Fitting a nanobody to a Siphonobacter thioredoxin domain

A protein surface that mixes oily side chains, acidic groups and exposed backbone sets a binder an awkward chemical problem. Covering the oily parts pays, but any polar group that loses its water in the process needs a new partner. The site here, a set of strands and flanking helices on a thioredoxin domain-containing protein from Siphonobacter, is such a surface. All the structures and binding effects that follow are computed predictions, not laboratory measurements.

The target sequence is MKAFEIVGPSQNLESVIRPVLLVFFGEAPAKALAGLVQKVKEEMERIRRGPVDVLGIESLYHPEVVRSFNVTIFPAFVLVEQGMERWRYEGMLNPEQLETALATPS

The starting binder, a nanobody, is QVKLEESGGGLVQAGGSLRLSCAASGSISRIAMTGWFRQAPGKEREFVADIVLAFPAIYYADSVKGRFTIYRDNYKNTVYLQMNSLKPEDTAVYYCNANLPGSFPIYWGQGTQVTVSS

Both chains are numbered sequentially, with no antibody numbering scheme. In the starting model, the binder's CDR2 loop sets F55 against target F4, L22 and F69, and Y59 against target E64, V65 and S68. Its CDR3 loop places F104 among target F25, A30, A34, V37 and G56. Between them, binder M33 and D50 meet target H62, while framework residues F37 and W108 cover target Y61. Every substitution is made in the binder, on the best design so far, called the current lead.

L53I+Y59M+G102F versus the starting design: predicted binding is far weaker. The model finds no reliable pose, so the new contacts are unknown. In CDR2, L53 had no steady partner, but Y59 lay along a target helix. In CDR3, G102 made a backbone hydrogen bond to target V54. Any of the changes could be responsible.

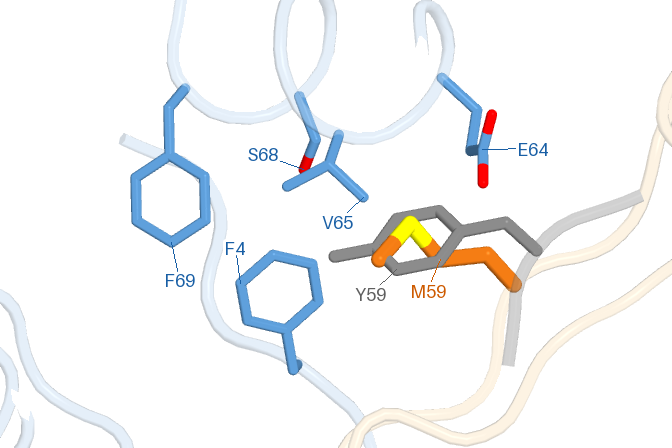
Y59M near target E64, V65 and S68, with the old side chain in gray, the new one in orange and target residues in blue. The close-ups each come from a single predicted structure, whose polar contacts are dashed; the text follows the consensus of the predictions, so the two can differ.

Y59M alone, compared with the current lead, produces looser predicted binding, again without a dependable pose. Methionine is hydrophobic but flexible, and it lacks tyrosine's flat face and hydroxyl. The helix surface at target E64, V65 and S68 probably suits that combination.

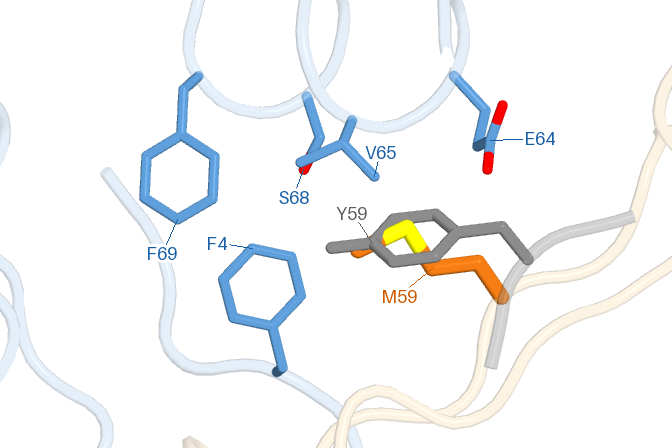
Y59M beside target F4, E64, V65, S68 and F69.

Once D50M+A54W+P56I is introduced in CDR2, the modelled interaction weakens sharply, and the binder cannot be placed with confidence. Methionine cannot reproduce D50's hydrogen bond to target H62, and tryptophan may be too large where A54 met target V20. P56 only grazed target I6, though its ring may help shape the loop.

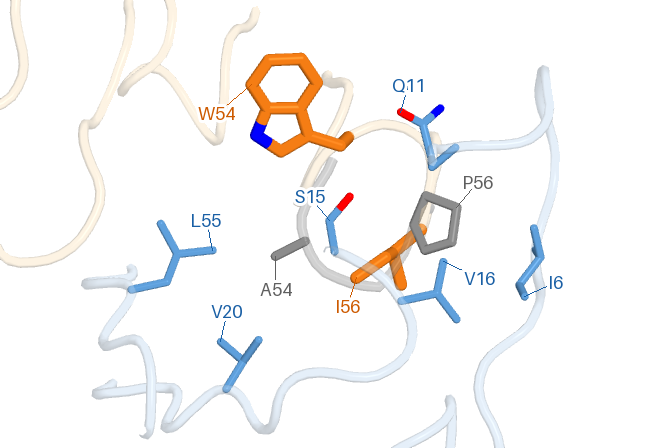
A54W and P56I, overlaid on the earlier pose, near target I6, V16, V20 and L55.

Provided D50T+F55V+F104Q is present, the binder's hold is expected to loosen greatly. No trustworthy pose emerges. The variant changes the partner of target H62 and removes the rings from two hydrophobic patches, leaving a short valine for one and a polar glutamine for the other.

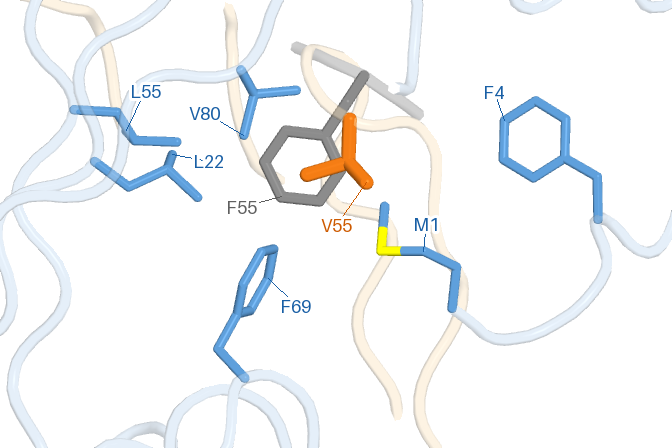
F55V with target F4, L22, F69 and V80.

With V52Q+N99P+F104W, predicted affinity falls far below the current lead's, and the pose is unresolved. Binder V52 only brushed target L55 and V65, but N99 hydrogen-bonded to the backbone of target G56, which proline cannot do. Tryptophan may also overfill the space F104 occupied.

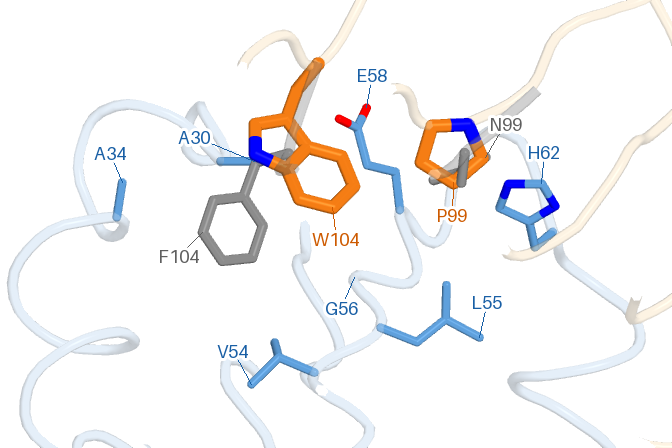
F104W and N99P, superimposed on the earlier pose, near target A30, A34, G56 and H62.

In the P56I+F104Y+I106F variant, modelled recognition is much poorer, with no convincing placement. Tyrosine brings a hydroxyl to the largely nonpolar surroundings of F104, phenylalanine adds bulk where I106 met target Y61, and CDR2 loses its proline. These possible costs cannot be separated.

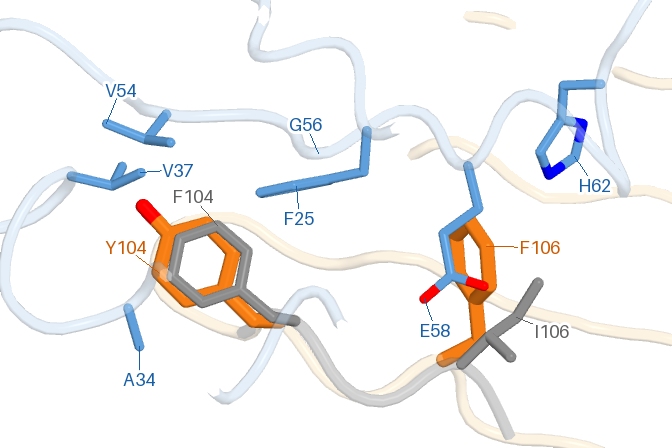
F104Y and I106F with target F25, A34, V37, E58 and H62.

F55I+Y59R+F104Q versus the current lead: far weaker in the prediction. Three aromatic residues that rested on the target disappear together, two replaced by polar side chains. With no credible pose, there is little to learn about any one of them.

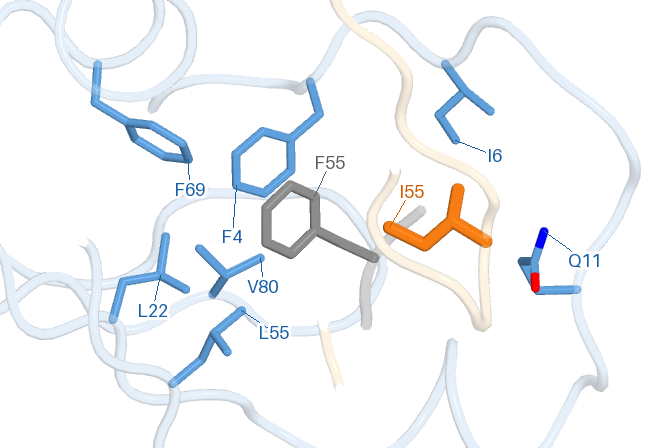
F55I, placed on the earlier pose, among target F4, L22, F69 and V80.

G102N, compared with the current lead, produces tighter predicted binding. Glycine offered only its backbone hydrogen bond to target V54. Asparagine keeps it, adds hydrogen bonds to the V54 backbone and to target D53, and rests against target K41. Neighboring binder P101 now touches D53 too. A short amide seems well matched to this polar strand edge, and the variant becomes the current lead.

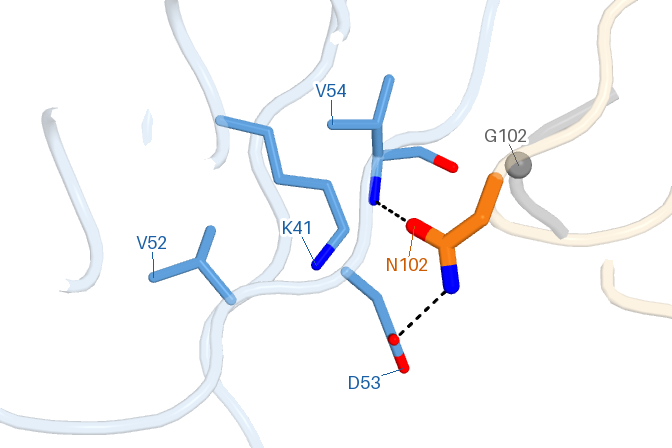
G102N beside target K41, D53 and V54.

Once R30H+F55Y+N102H is introduced, the computed interaction weakens. Position 30 has no steady contact either way. Tyrosine at 55 keeps target L22, F69 and V80 but loses F4. Histidine at 102 still bonds to target D53 and pairs backbones with V54, but lacks asparagine's extra bond to that backbone. Either loss could matter.

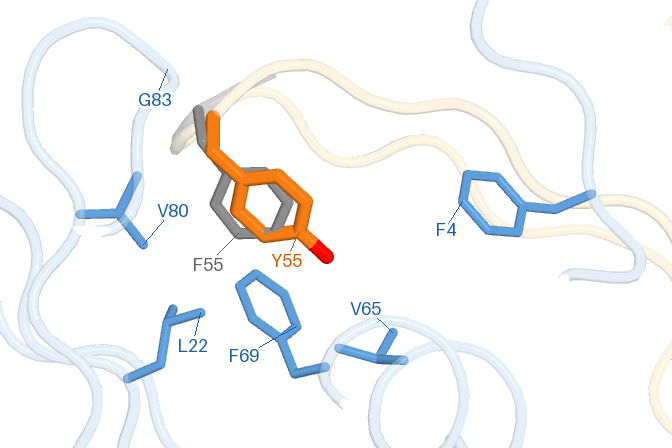
F55Y with target F4, L22, F69 and V80.

Provided A54G is present, the predicted hold loosens greatly. Alanine's methyl group sat against target V20, whereas glycine only skims S15, V16 and V20, and small gains elsewhere do not compensate. So large an effect from one methyl group suggests that it fills a useful space, or that glycine leaves CDR2 too flexible.

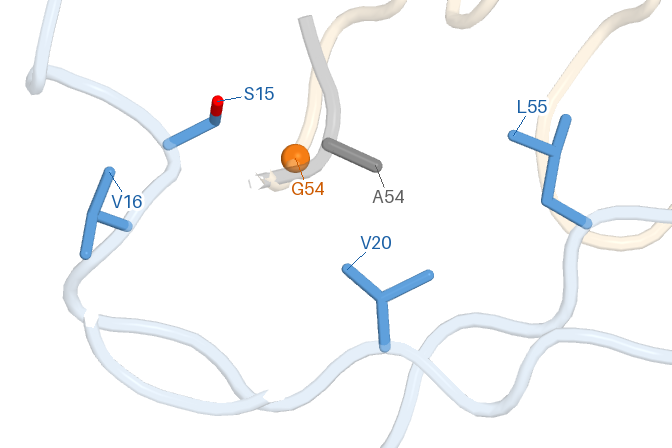
A54G near target S15, V16, V20 and L55.

With A32L+L53F+Y59T, computed affinity drops steeply. Leucine at 32, in CDR1, touches target L55 just as alanine did, and phenylalanine at 53 finds no steady partner. Threonine at 59 reaches only target E64, giving up V65 and S68, which again points to tyrosine's value. Binder F55 also slips off target L22, and binder R30 nears the like-charged target R18.

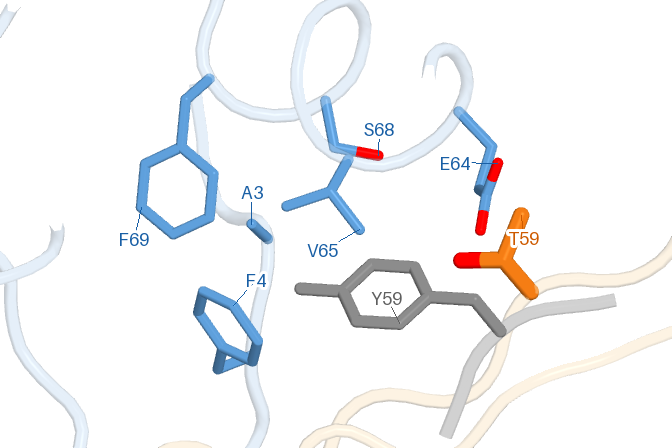
Y59T beside target E64, V65 and S68.

In the M33H+A54M+Y59W variant, predicted recognition is poorer than in the current lead. Locally, things look reasonable. Histidine at 33 trades contact with target I57 for a hydrogen bond to H62, methionine at 54 extends to target D53 and L55, and tryptophan at 59 adds target F4 and a bond to S68. But the pose shifts, with binder A32 leaving target L55 and binder F55 leaving target F4. The larger side chains may gain their contacts at their neighbors' expense.

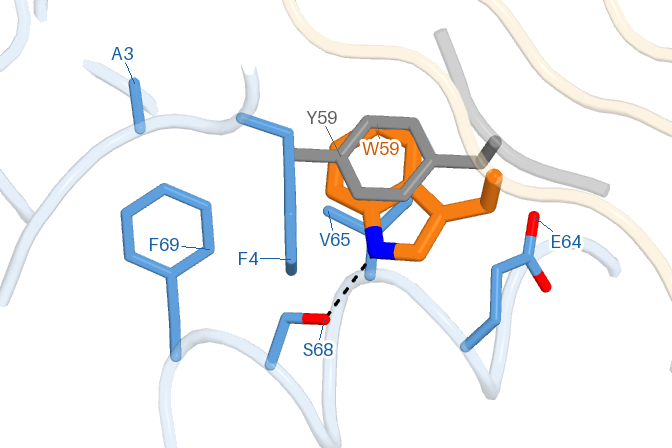
Y59W with target F4, E64, V65 and S68.

D50Y+I51V+F104D versus the current lead: predicted to be far weaker, with no settled pose. Tyrosine replaces the aspartate bonded to target H62, and valine shortens a side chain that touched target L13. Aspartate at 104 would put a charge in a hydrophobic pocket, a likely penalty, though not one tested alone.

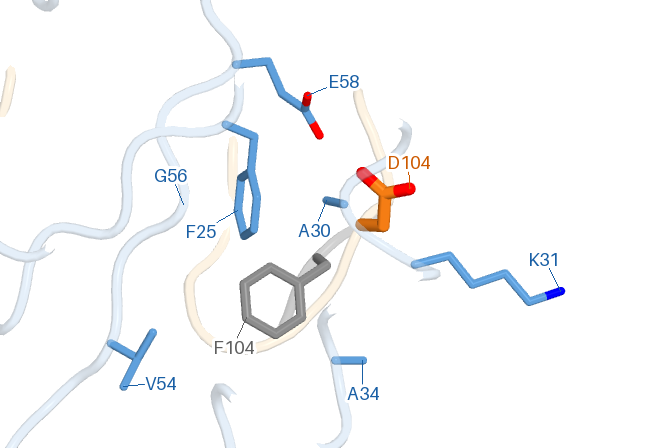
F104D near target F25, A30, A34 and G56.

M33L+F55L+A57R, compared with the current lead, produces tighter modelled binding. Leucine at 33 keeps target L55 and H62 but lets go of I57. Leucine at 55 holds target L22, F69 and V80, while F4 passes to binder R57, which also lies against F69. Alanine at 57 had hardly touched the target, and arginine's long stem and flat tip suit aromatic faces. Binder P56, I58 and Y59 pick up target V7, E5 and F4, respectively. The gain may come from this shared repacking, and all three substitutions carry forward.

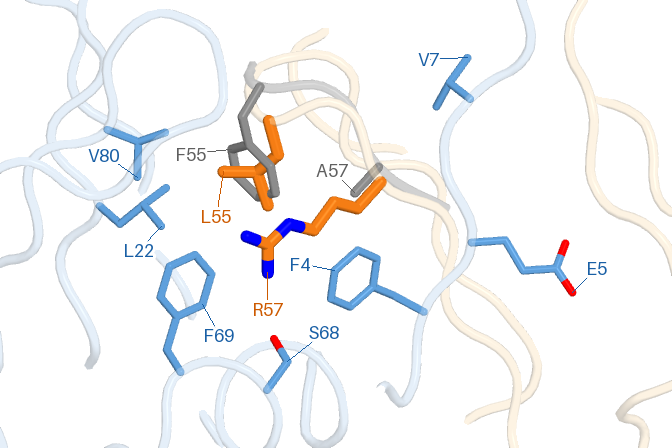
F55L and A57R among target F4, L22, S68, F69 and V80.

Once A54V+P101K+S103V is introduced, the predicted interaction strengthens. Valine at 54 keeps target V20 and also reaches target L55. Lysine at 101 forms a salt bridge with target D53, which proline merely touched, while binder N102 gives up its hydrogen bond to D53. Position 103 has no steady contact before or after. The extra packing and the charge pair are both plausible contributors, even though binder D50 now sits near the like-charged target E64. This variant becomes the current lead.

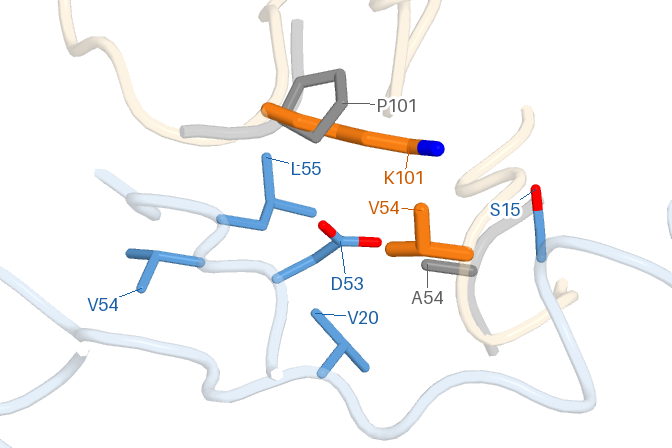
A54V and P101K with target V20, D53 and L55.

Provided V54I+L55Q+R57D is present, the hold is expected to loosen markedly. The pose moves, and isoleucine at 54 retains target V20 but not target L55. Glutamine at 55 loses target L22 and V80, keeping only F69. Aspartate at 57 loses arginine's contacts with target F4 and F69 and its hydrogen bond to S68. An amide and a short acid appear ill suited to this oily patch.

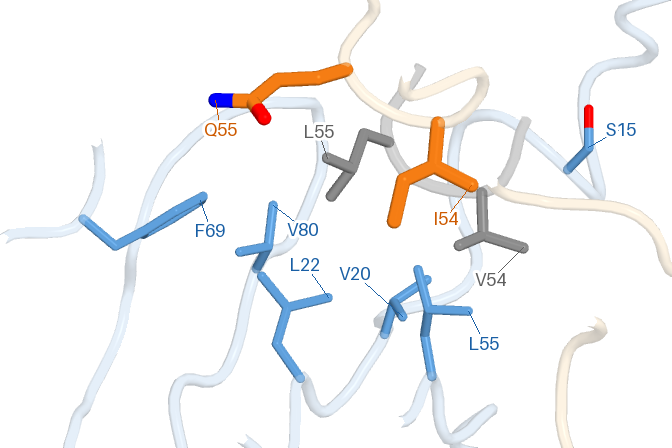
L55Q and V54I near target V20, L22, L55, F69 and V80.

With N99V, predicted affinity roughly matches that of the current lead, which stays in place. Asparagine, by now hydrogen-bonded to target H62, gives way to a valine resting on target L55. A small polar contact and a small hydrophobic one seem about equally useful here.

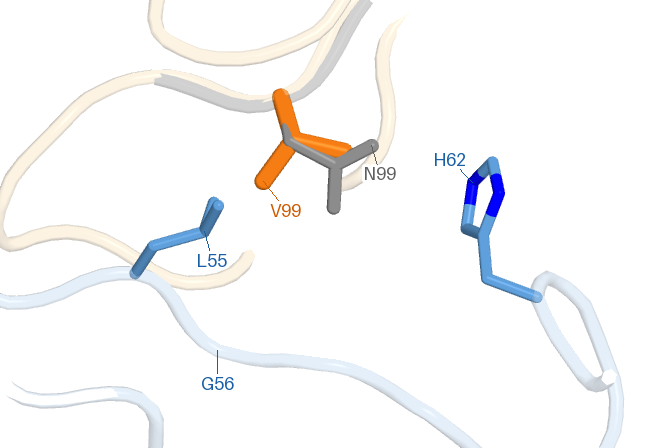
N99V beside target L55, G56 and H62.

In the A32S+I58V+N99F variant, computed recognition is much poorer. Serine at 32 still touches target L55, and phenylalanine at 99 swaps the hydrogen bond to target H62 for packing on Y61 and H62. Valine at 58 loses isoleucine's contacts with target E5 and V7, along with a backbone hydrogen bond to E5. Since N99V was tolerated, the lost H62 bond is an unlikely sole cause, and the detachment at 58 or the bulk at 99 may matter more.

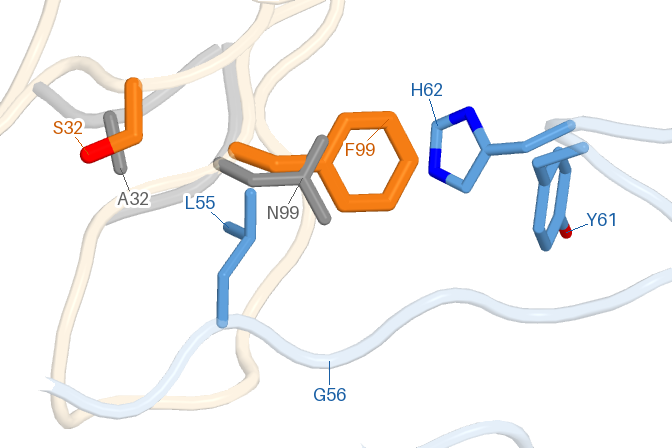
N99F and A32S with target L55, Y61 and H62.

Y59L+N97M+F104L versus the current lead: weaker, the model predicts. Methionine at 97 firms up a faint contact with target H62. Leucine at 59, however, loses target F4 and the hydrogen bond to S68, and leucine at 104 keeps target F25, A30 and A34 but no longer reaches V37 or G56. Both leucines seem to cover less than the rings they replace.

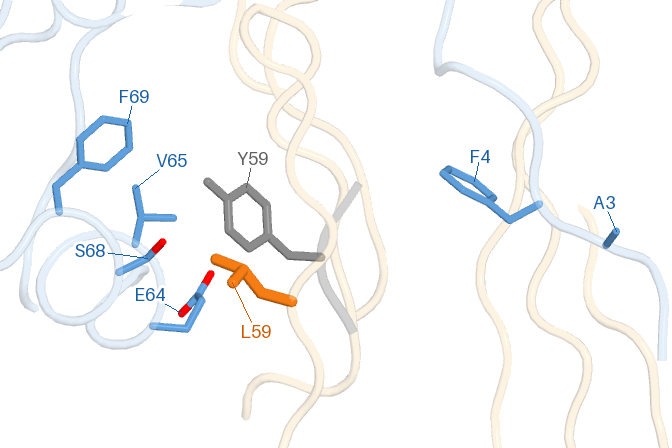
Y59L near target F4, E64, V65 and S68.

The best design overall is the starting nanobody with M33L+A54V+F55L+A57R+P101K+G102N+S103V. It is predicted to bind far better than the start, with a confidently modelled interface.

Its sequence is QVKLEESGGGLVQAGGSLRLSCAASGSISRIALTGWFRQAPGKEREFVADIVLVLPRIYYADSVKGRFTIYRDNYKNTVYLQMNSLKPEDTAVYYCNANLKNVFPIYWGQGTQVTVSS

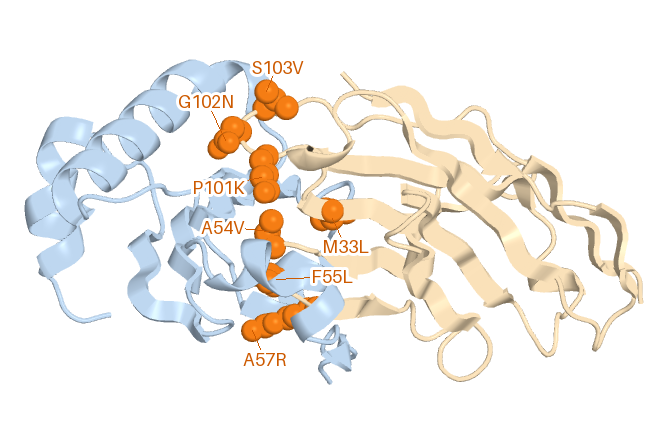
The final complex, with the target in pale blue, the binder in pale orange and side chains that differ from the start as orange spheres.

Against this target, the predictions favor close hydrophobic fit bordered by well-placed polar groups. In CDR2, that means a small hydrophobic residue such as valine at 54 for target V20 and L55, leucine at 55 for target L22, F69 and V80, and arginine at 57 across target F4 and F69. Isoleucine at 58 lies along target E5 and V7, and tyrosine at 59 covers the helix and bonds to target S68. In CDR3, they favor lysine at 101 opposite target D53, asparagine at 102 against the target V54 backbone, and phenylalanine at 104 in the pocket by target F25 and V37. Binder L33 and D50 hold target H62, F37, I106 and W108 cover target Y61, and position 99 accepts asparagine or valine.

The clearest things to avoid are glycine at 54 and methionine at 59, each predicted to hurt on its own. Evidence from combined substitutions also argues against other replacements for Y59, any replacement tried for D50 or F104, polar groups at 55, an acid at 57, a shorter side chain at 58, and added bulk that shifts the pose.